The starting design is an antibody Fv, made of a VH and a VL chain, that sits against several loops and short stretches of strand on a bacterial CENP-V/GFA domain-containing protein.

Target sequence: MTTTGGCYCGEIRYEADGEPVMKGECHCRECQYLTGGQANDFMAMPTAGFRYTKGEPKKFKRSDLDHAVTREFCGTCGTHILTRSPALPDAVILKVGSLDDTSLFGQPQVVMQTADAPSFHHIPEGIPSFERFPG

Starting design: VH: EVQLVQSGAEVKKPGSSVKVSCKASGYTFNNYNISWVRQAPGQGLEWMGEIKLILGTTYYAQKFQGRVTITADESTSTAYMELSSLRSEDTAVYYCARSELLSPTALLYWGQGTLVTVSS VL: NFMLTQPHSVSESPGKTVTISCTRSSGNIGGNSVQWYQQRPGSAPTTVIYRNSDRPSGVPDRFSGSIDSSSNSASLTISGLKTEDEADYYCQSSDVIINILVFGGGTKLTVL

Modelled complex:
Amino acid sequence: MTTTGGCYCGEIRYEADGEPVMKGECHCRECQYLTGGQANDFMAMPTAGFRYTKGEPKKFKRSDLDHAVTREFCGTCGTHILTRSPALPDAVILKVGSLDDTSLFGQPQVVMQTADAPSFHHIPEGIPSFERFPG
Amino acid sequence: EVQLVQSGAEVKKPGSSVKVSCKASGYTFNNYNISWVRQAPGQGLEWMGEIKLILGTTYYAQKFQGRVTITADESTSTAYMELSSLRSEDTAVYYCARSELLSPTALLYWGQGTLVTVSS
Amino acid sequence: NFMLTQPHSVSESPGKTVTISCTRSSGNIGGNSVQWYQQRPGSAPTTVIYRNSDRPSGVPDRFSGSIDSSSNSASLTISGLKTEDEADYYCQSSDVIINILVFGGGTKLTVL
Repeated sequence: MTTTGGCYCGEIRYEADGEPVMKGECHCRECQYLTGGQANDFMAMPTAGFRYTKGEPKKFKRSDLDHAVTREFCGTCGTHILTRSPALPDAVILKVGSLDDTSLFGQPQVVMQTADAPSFHHIPEGIPSFERFPG
Repeated sequence: EVQLVQSGAEVKKPGSSVKVSCKASGYTFNNYNISWVRQAPGQGLEWMGEIKLILGTTYYAQKFQGRVTITADESTSTAYMELSSLRSEDTAVYYCARSELLSPTALLYWGQGTLVTVSS
Repeated sequence: NFMLTQPHSVSESPGKTVTISCTRSSGNIGGNSVQWYQQRPGSAPTTVIYRNSDRPSGVPDRFSGSIDSSSNSASLTISGLKTEDEADYYCQSSDVIINILVFGGGTKLTVL
């Protein structure tokens, strides 16, 4: 399976081969900054199958944190594409909003960081949910 | 502490099946993945397959596809591996091992191993 | 599928450094993380390196892991060798796209 996507303005395009390692929903404060206040729906996709096919993203990594994640986004329109985590080198954390077909997400398989969820976040019923990280 | 305790040694005849259990303790069973790895006498480690519990999916090495079934019972925190149509070359120590949900390729905790002997 | 090739055996004197190689036959070594396991006779394997270079708690820092993209290989380096390091060592990697794990053939380390 090859998943496609890119940014809103079309300057960044990508392809991602393989099935999702995981489909998740994160309610942490850091994710809220990225989404503008909602939870972040993501598809963790195999790193080995991911490639940008057009353009180069801008990258952001906090210099004041050990093991900081790298966030990749379009420098022109601001669309967030993915996060790379040192703790999860085998997957890129692809932001569902960047998919060409957002229906590929369906629903999350795991929900995390619900301890940060403000009252206006909806926590899906019947899905394993964690106040922080699983495990 | 995290523990994986496997069922005892078994002696089987060719053509039969074996089902090895792996009881987990010291952690939330459903949050982690369980792999099965075997090792024939004097040989190396060979991955057989895994169950990803939170995702509800199983994957098998091509060599064992059709002969191996990996299952789990969440209420007893126990994973199982069943290998059918046994042959003498299936004589091995069978290990269960746990990986993380978000680090699924690293087997950080191992069971003690279960010797399965296949002889006529 | 792919293979991981290790030397069959390596030996070195106490106090010295040994490096065990692990060469991937197809696909990029850097695209899927490499783990290293230690196994003593009669015992289950234990993890000494995961995510290419990370050590689990309790593994001494004289164990290190690295990746070399140019030779498509990973290495386990053990410095300050001790007689207790004598064991079999296995590398392991994966193809996350098709959800398989693969072990190398194993390397017997002898400490002379």

Residues are numbered sequentially along each chain, not by an antibody scheme. Every structure and every effect on binding described here is a computed prediction, not a measurement.

The polar center of the interface is target Asp90, which takes hydrogen bonds from VH Thr105 and from both the backbone and side chain of VL Ser33. Nearby, VL Arg51 hydrogen bonds to the backbone of target Ala87, while VL Val96 and Ile97 rest on target Pro46. VH Leu101 and Leu102 cover a nonpolar patch formed by target Met22, Phe133 and Pro134, and VH Asn31, Tyr32 and Leu55 meet target Phe130, Gly135 and Gln109, respectively. Each candidate is built on the best design so far and compared with it, and only improvements are carried forward.

The first candidate, VL Ser33Asp, is predicted to be severely damaging. The serine bonded to target Asp90, whereas the mutant cannot be placed reliably on the target. A likely reason is that a hydroxyl donor has become a carboxylate facing another negative charge.

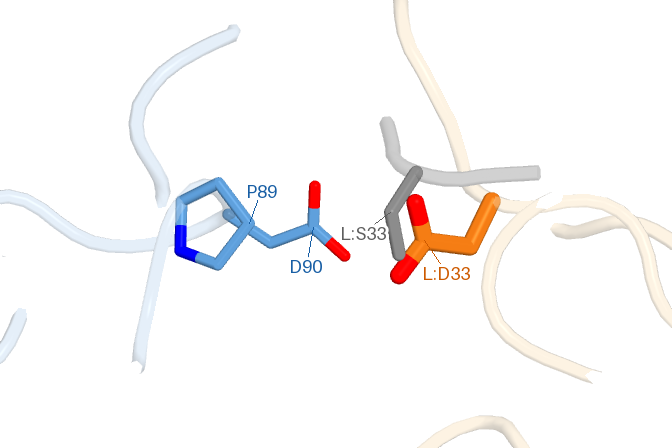
VL Ser33Asp beside target Pro89 and Asp90, with the old side chain in gray, the new one in orange and target residues in blue. Throughout, dashed lines are the polar contacts of just the one model drawn; the discussion ignores those that don't recur across predictions.

VL Gly31Trp+Ser33His is expected to hurt badly. VL Gly31 only grazed target Thr47, Ala48 and Asp90, and with both rings added no dependable binding arrangement emerges. Histidine may be too large to reproduce the serine's hydrogen bonds, although the tryptophan could share the blame.

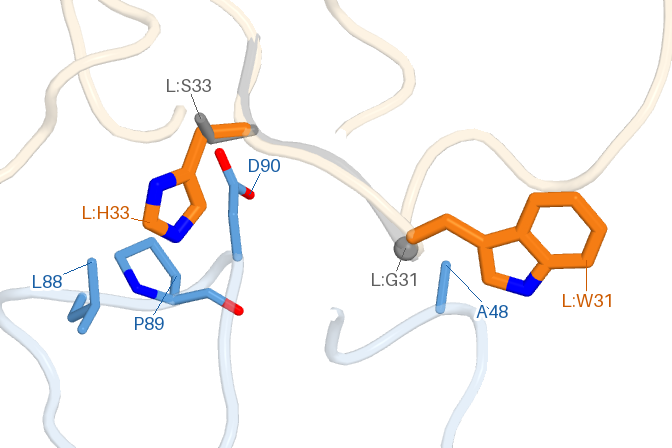
VL Gly31Trp+Ser33His laid onto the earlier design's pose, near target Ala48, Leu88, Pro89 and Asp90.

VH Glu100Lys is computed to be favorable and joins the best design so far. The glutamate had no lasting contact with the target. The lysine just reaches target Gly135, while VH Tyr32 loses its hydrogen bond to that residue's backbone. Because Gly135 ends the modelled target chain, a positive charge may suit the terminal carboxylate better than a negative one.

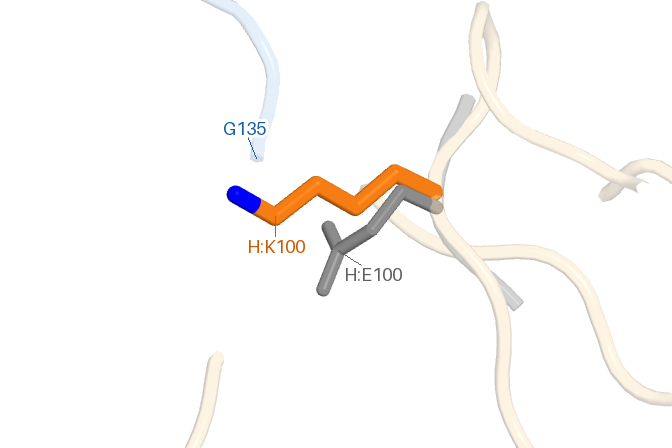
VH Glu100Lys next to target Gly135.

For VL Ser33Arg, the predicted effect is strongly negative. Arginine could in principle pair with target Asp90, the serine's partner, yet the modelled complex becomes uncertain. Acidic, aromatic and basic replacements have now all appeared in poor candidates, suggesting that small size and hydrogen bond geometry matter more here than charge.

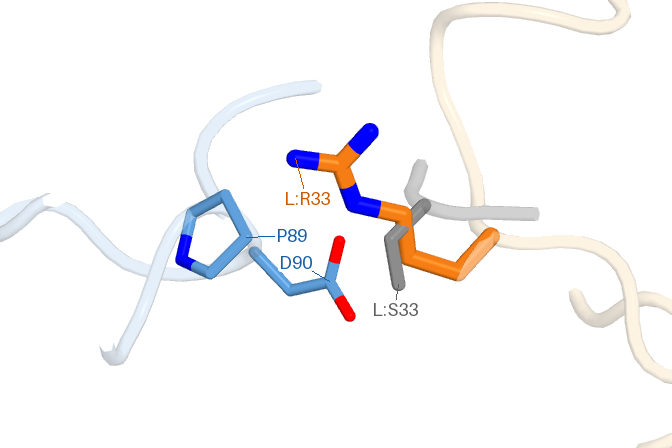
VL Ser33Arg with target Pro89 and Asp90.

VL Asn32Glu+Val96Ile is predicted to diminish binding sharply. The asparagine brushed target Ala48 and Asp90, and the valine lay against target Pro46 and Asp90. The mutant has no trustworthy placement from which to read new contacts. Repulsion between the glutamate and Asp90 is plausible, but neither mutation is tested alone.

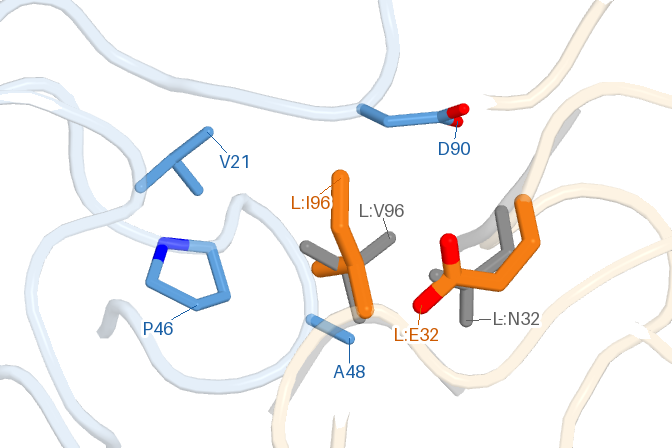
VL Asn32Glu+Val96Ile among target Val21, Pro46, Ala48 and Asp90.

VH Leu55Val+Thr105Lys is computed to be highly unfavorable. It shortens the side chain that met target Gln109 and replaces a hydroxyl bonded to target Asp90, leaving the Fv's position unresolved. A long cation may be a poor substitute for a compact donor, though the valine's part cannot be separated out.

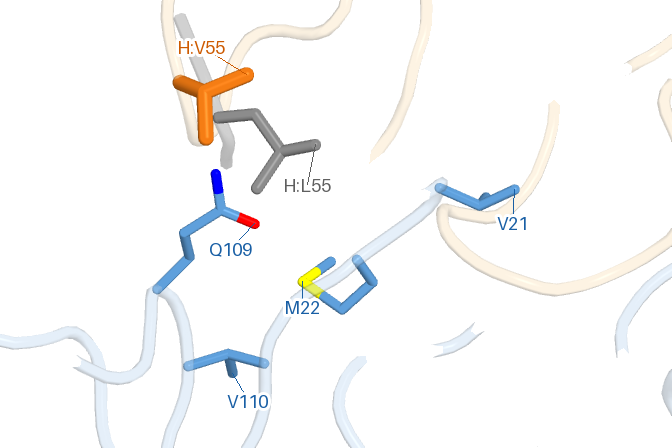
VH Leu55Val near target Val21, Met22, Gln109 and Val110.

VH Asn31Lys is expected to hurt. Both the old and new side chains lie against target Phe130, so the contacts do not explain the loss.

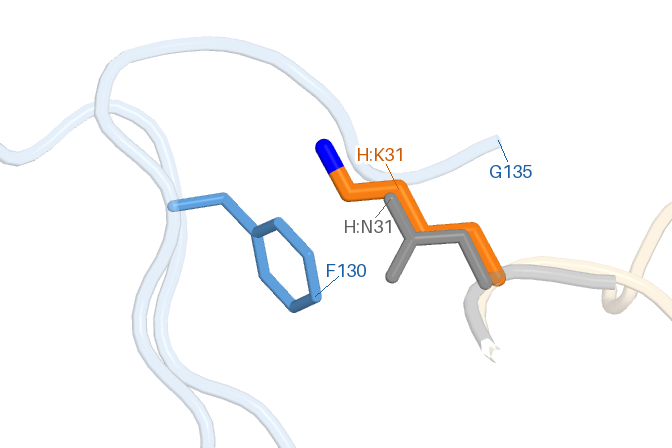
VH Asn31Lys with target Phe130 and Gly135.

VL Val96Leu is predicted to boost binding and is carried forward. Leucine keeps the valine's contacts with target Pro46 and Asp90, and elsewhere VH Ile54 settles against target Val110. The longer side chain, branching farther from the backbone, may fit the proline ring better and let the Fv sit a little differently.

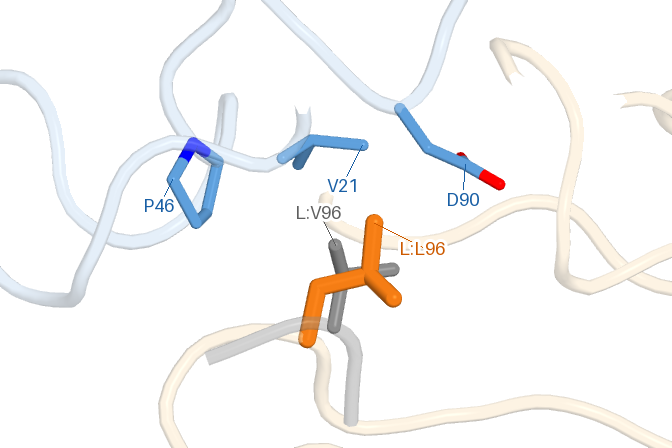
VL Val96Leu beside target Val21, Pro46 and Asp90.

The predicted effect of VH Asn31Arg + VL Ile97Ser is negative. Arginine stays on target Phe130, but where the isoleucine pressed against target Asp17, Pro46 and Gly49, serine merely skims Gly18, Glu19 and Pro46. Closer contact between VH Lys100 and target Gly135 does not compensate. Lost nonpolar surface is a reasonable explanation, although the earlier lysine result makes a cation at VH position 31 suspect too.

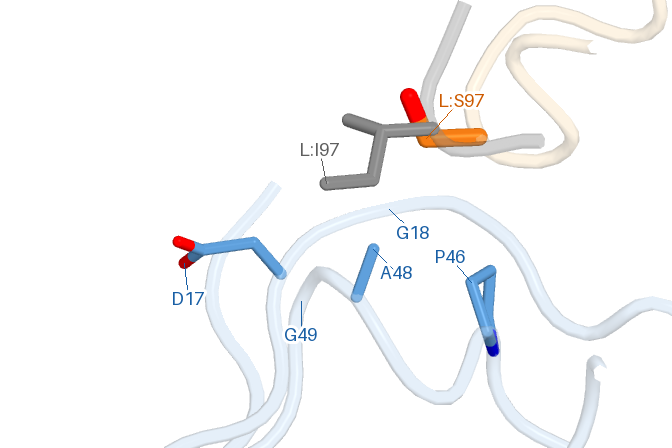
VL Ile97Ser among target Asp17, Gly18, Pro46, Ala48 and Gly49.

VH Lys52Arg + VL Gly30Glu is predicted to be advantageous, and both mutations enter the best design so far. Arginine, like lysine, only brushes target Val21, and VL position 30 makes no stable target contact before or after. Elsewhere, VH Ile54 gains contact with target Pro128, while VH Ser103 loses a hydrogen bond to the backbone of target Ala87. These shifts give no clear explanation, and neither mutation can be credited alone.

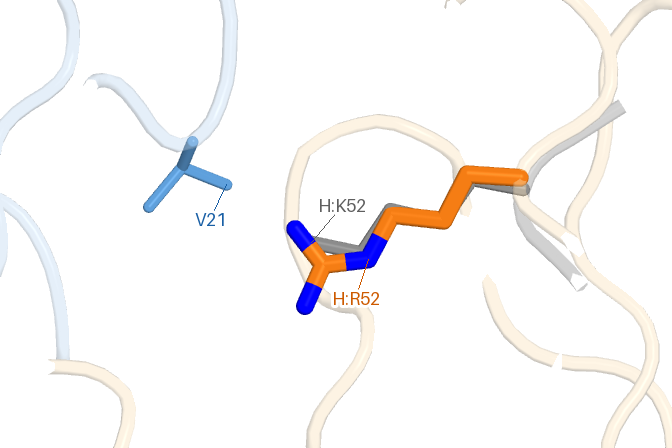
VH Lys52Arg near target Val21.

VL Gly31Phe is predicted to be tolerated, with essentially no change, and is not kept. The ring lies on target Thr47 and Ala48, which glycine hardly reached, so added contact need not mean improvement. Room for a ring here also hints that histidine was the greater problem in VL Gly31Trp+Ser33His.

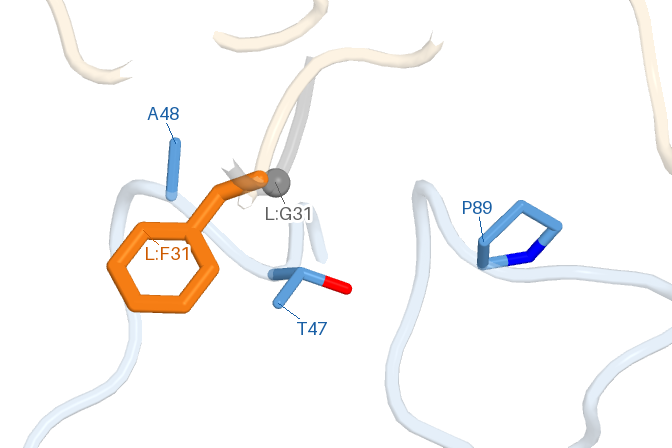
VL Gly31Phe with target Thr47, Ala48 and Pro89.

VH Tyr59Trp is computed to be about neutral, so tyrosine stays. Neither ring engages the target consistently, and VH Ile54 loses its contact with target Pro128 at no evident cost.

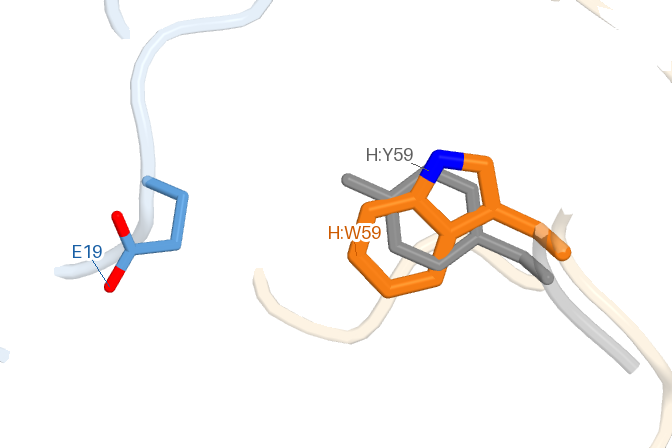
VH Tyr59Trp shown with target Glu19.

VH Leu55Tyr + VL Arg51Asp is expected to hurt. Tyrosine preserves the leucine's contacts with target Met22 and Gln109. Aspartate still meets target Pro89 but loses the arginine's packing and backbone hydrogen bond at target Ala87. VH Lys100 now bonds to that backbone, VH Asn31 and Leu102 reach target Pro134, and VH Leu102 leaves target Leu88. Trading a long donor for a short acid near target Asp90 seems the likelier cause, though the pair does not prove it.

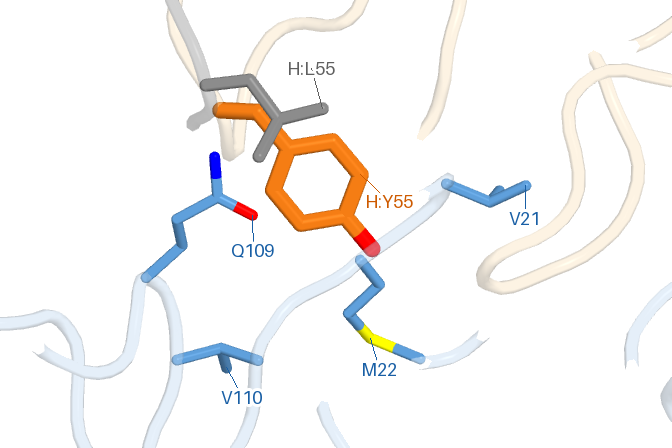
VH Leu55Tyr near target Val21, Met22, Gln109 and Val110.

VH Leu102Tyr + VL Leu96Phe is predicted to diminish binding greatly. The tyrosine retains target Leu88 but gives up Met22 and Phe133, while the phenylalanine keeps target Pro46 and Asp90 and adds Val21. VH Thr105 also loses its hydrogen bond to target Asp90, and VH Ile54 parts from target Pro128. One or both rings may be bulky enough to push the surfaces out of register.

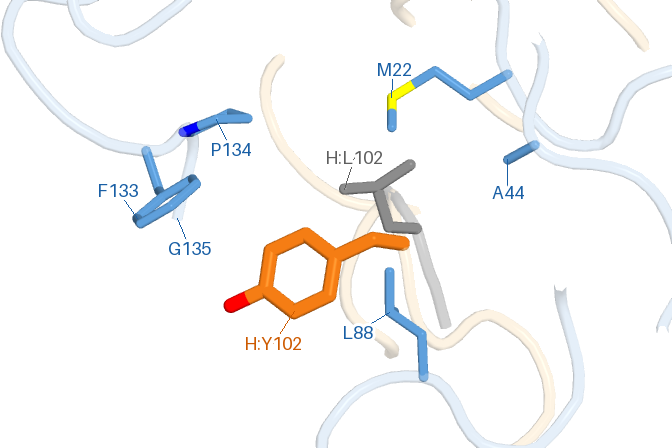
VH Leu102Tyr among target Met22, Ala44, Leu88, Phe133, Pro134 and Gly135.

The best design overall carries VH Lys52Arg+Glu100Lys and VL Gly30Glu+Val96Leu. Its interface is modelled with confidence, and it is predicted to bind far better than the starting design.

Final design: VH: EVQLVQSGAEVKKPGSSVKVSCKASGYTFNNYNISWVRQAPGQGLEWMGEIRLILGTTYYAQKFQGRVTITADESTSTAYMELSSLRSEDTAVYYCARSKLLSPTALLYWGQGTLVTVSS VL: NFMLTQPHSVSESPGKTVTISCTRSSGNIEGNSVQWYQQRPGSAPTTVIYRNSDRPSGVPDRFSGSIDSSSNSASLTISGLKTEDEADYYCQSSDLIINILVFGGGTKLTVL

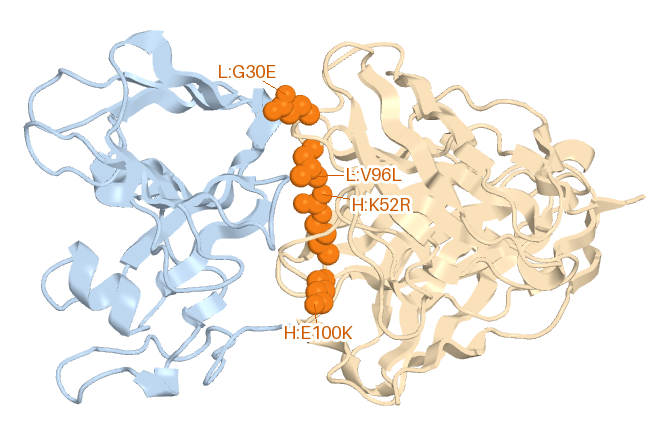
The whole final complex, with the target in pale blue, the binder in pale orange and side chains that differ from the start as orange spheres.

Against this target, the predictions favor small hydroxyl donors at VL 33 and VH 105 to hold target Asp90, with arginine at VL 51 reaching the backbone of target Ala87. Around that center they favor aliphatic side chains: VL Leu96 and Ile97 on target Pro46, and VH Leu101 and Leu102 across target Met22, Leu88, Val110, Phe133 and Pro134. Lysine is preferred to glutamate at VH 100, where in the final model it hydrogen bonds to the backbone of target Gly135. The predictions argue against charged or bulky replacements for VL Ser33 and against lysine at VH 31. Less firmly, because the mutations came in pairs, they disfavor acids at VL 32 and 51, lysine at VH 105, serine at VL 97, and aromatic rings at VH 102 and VL 96.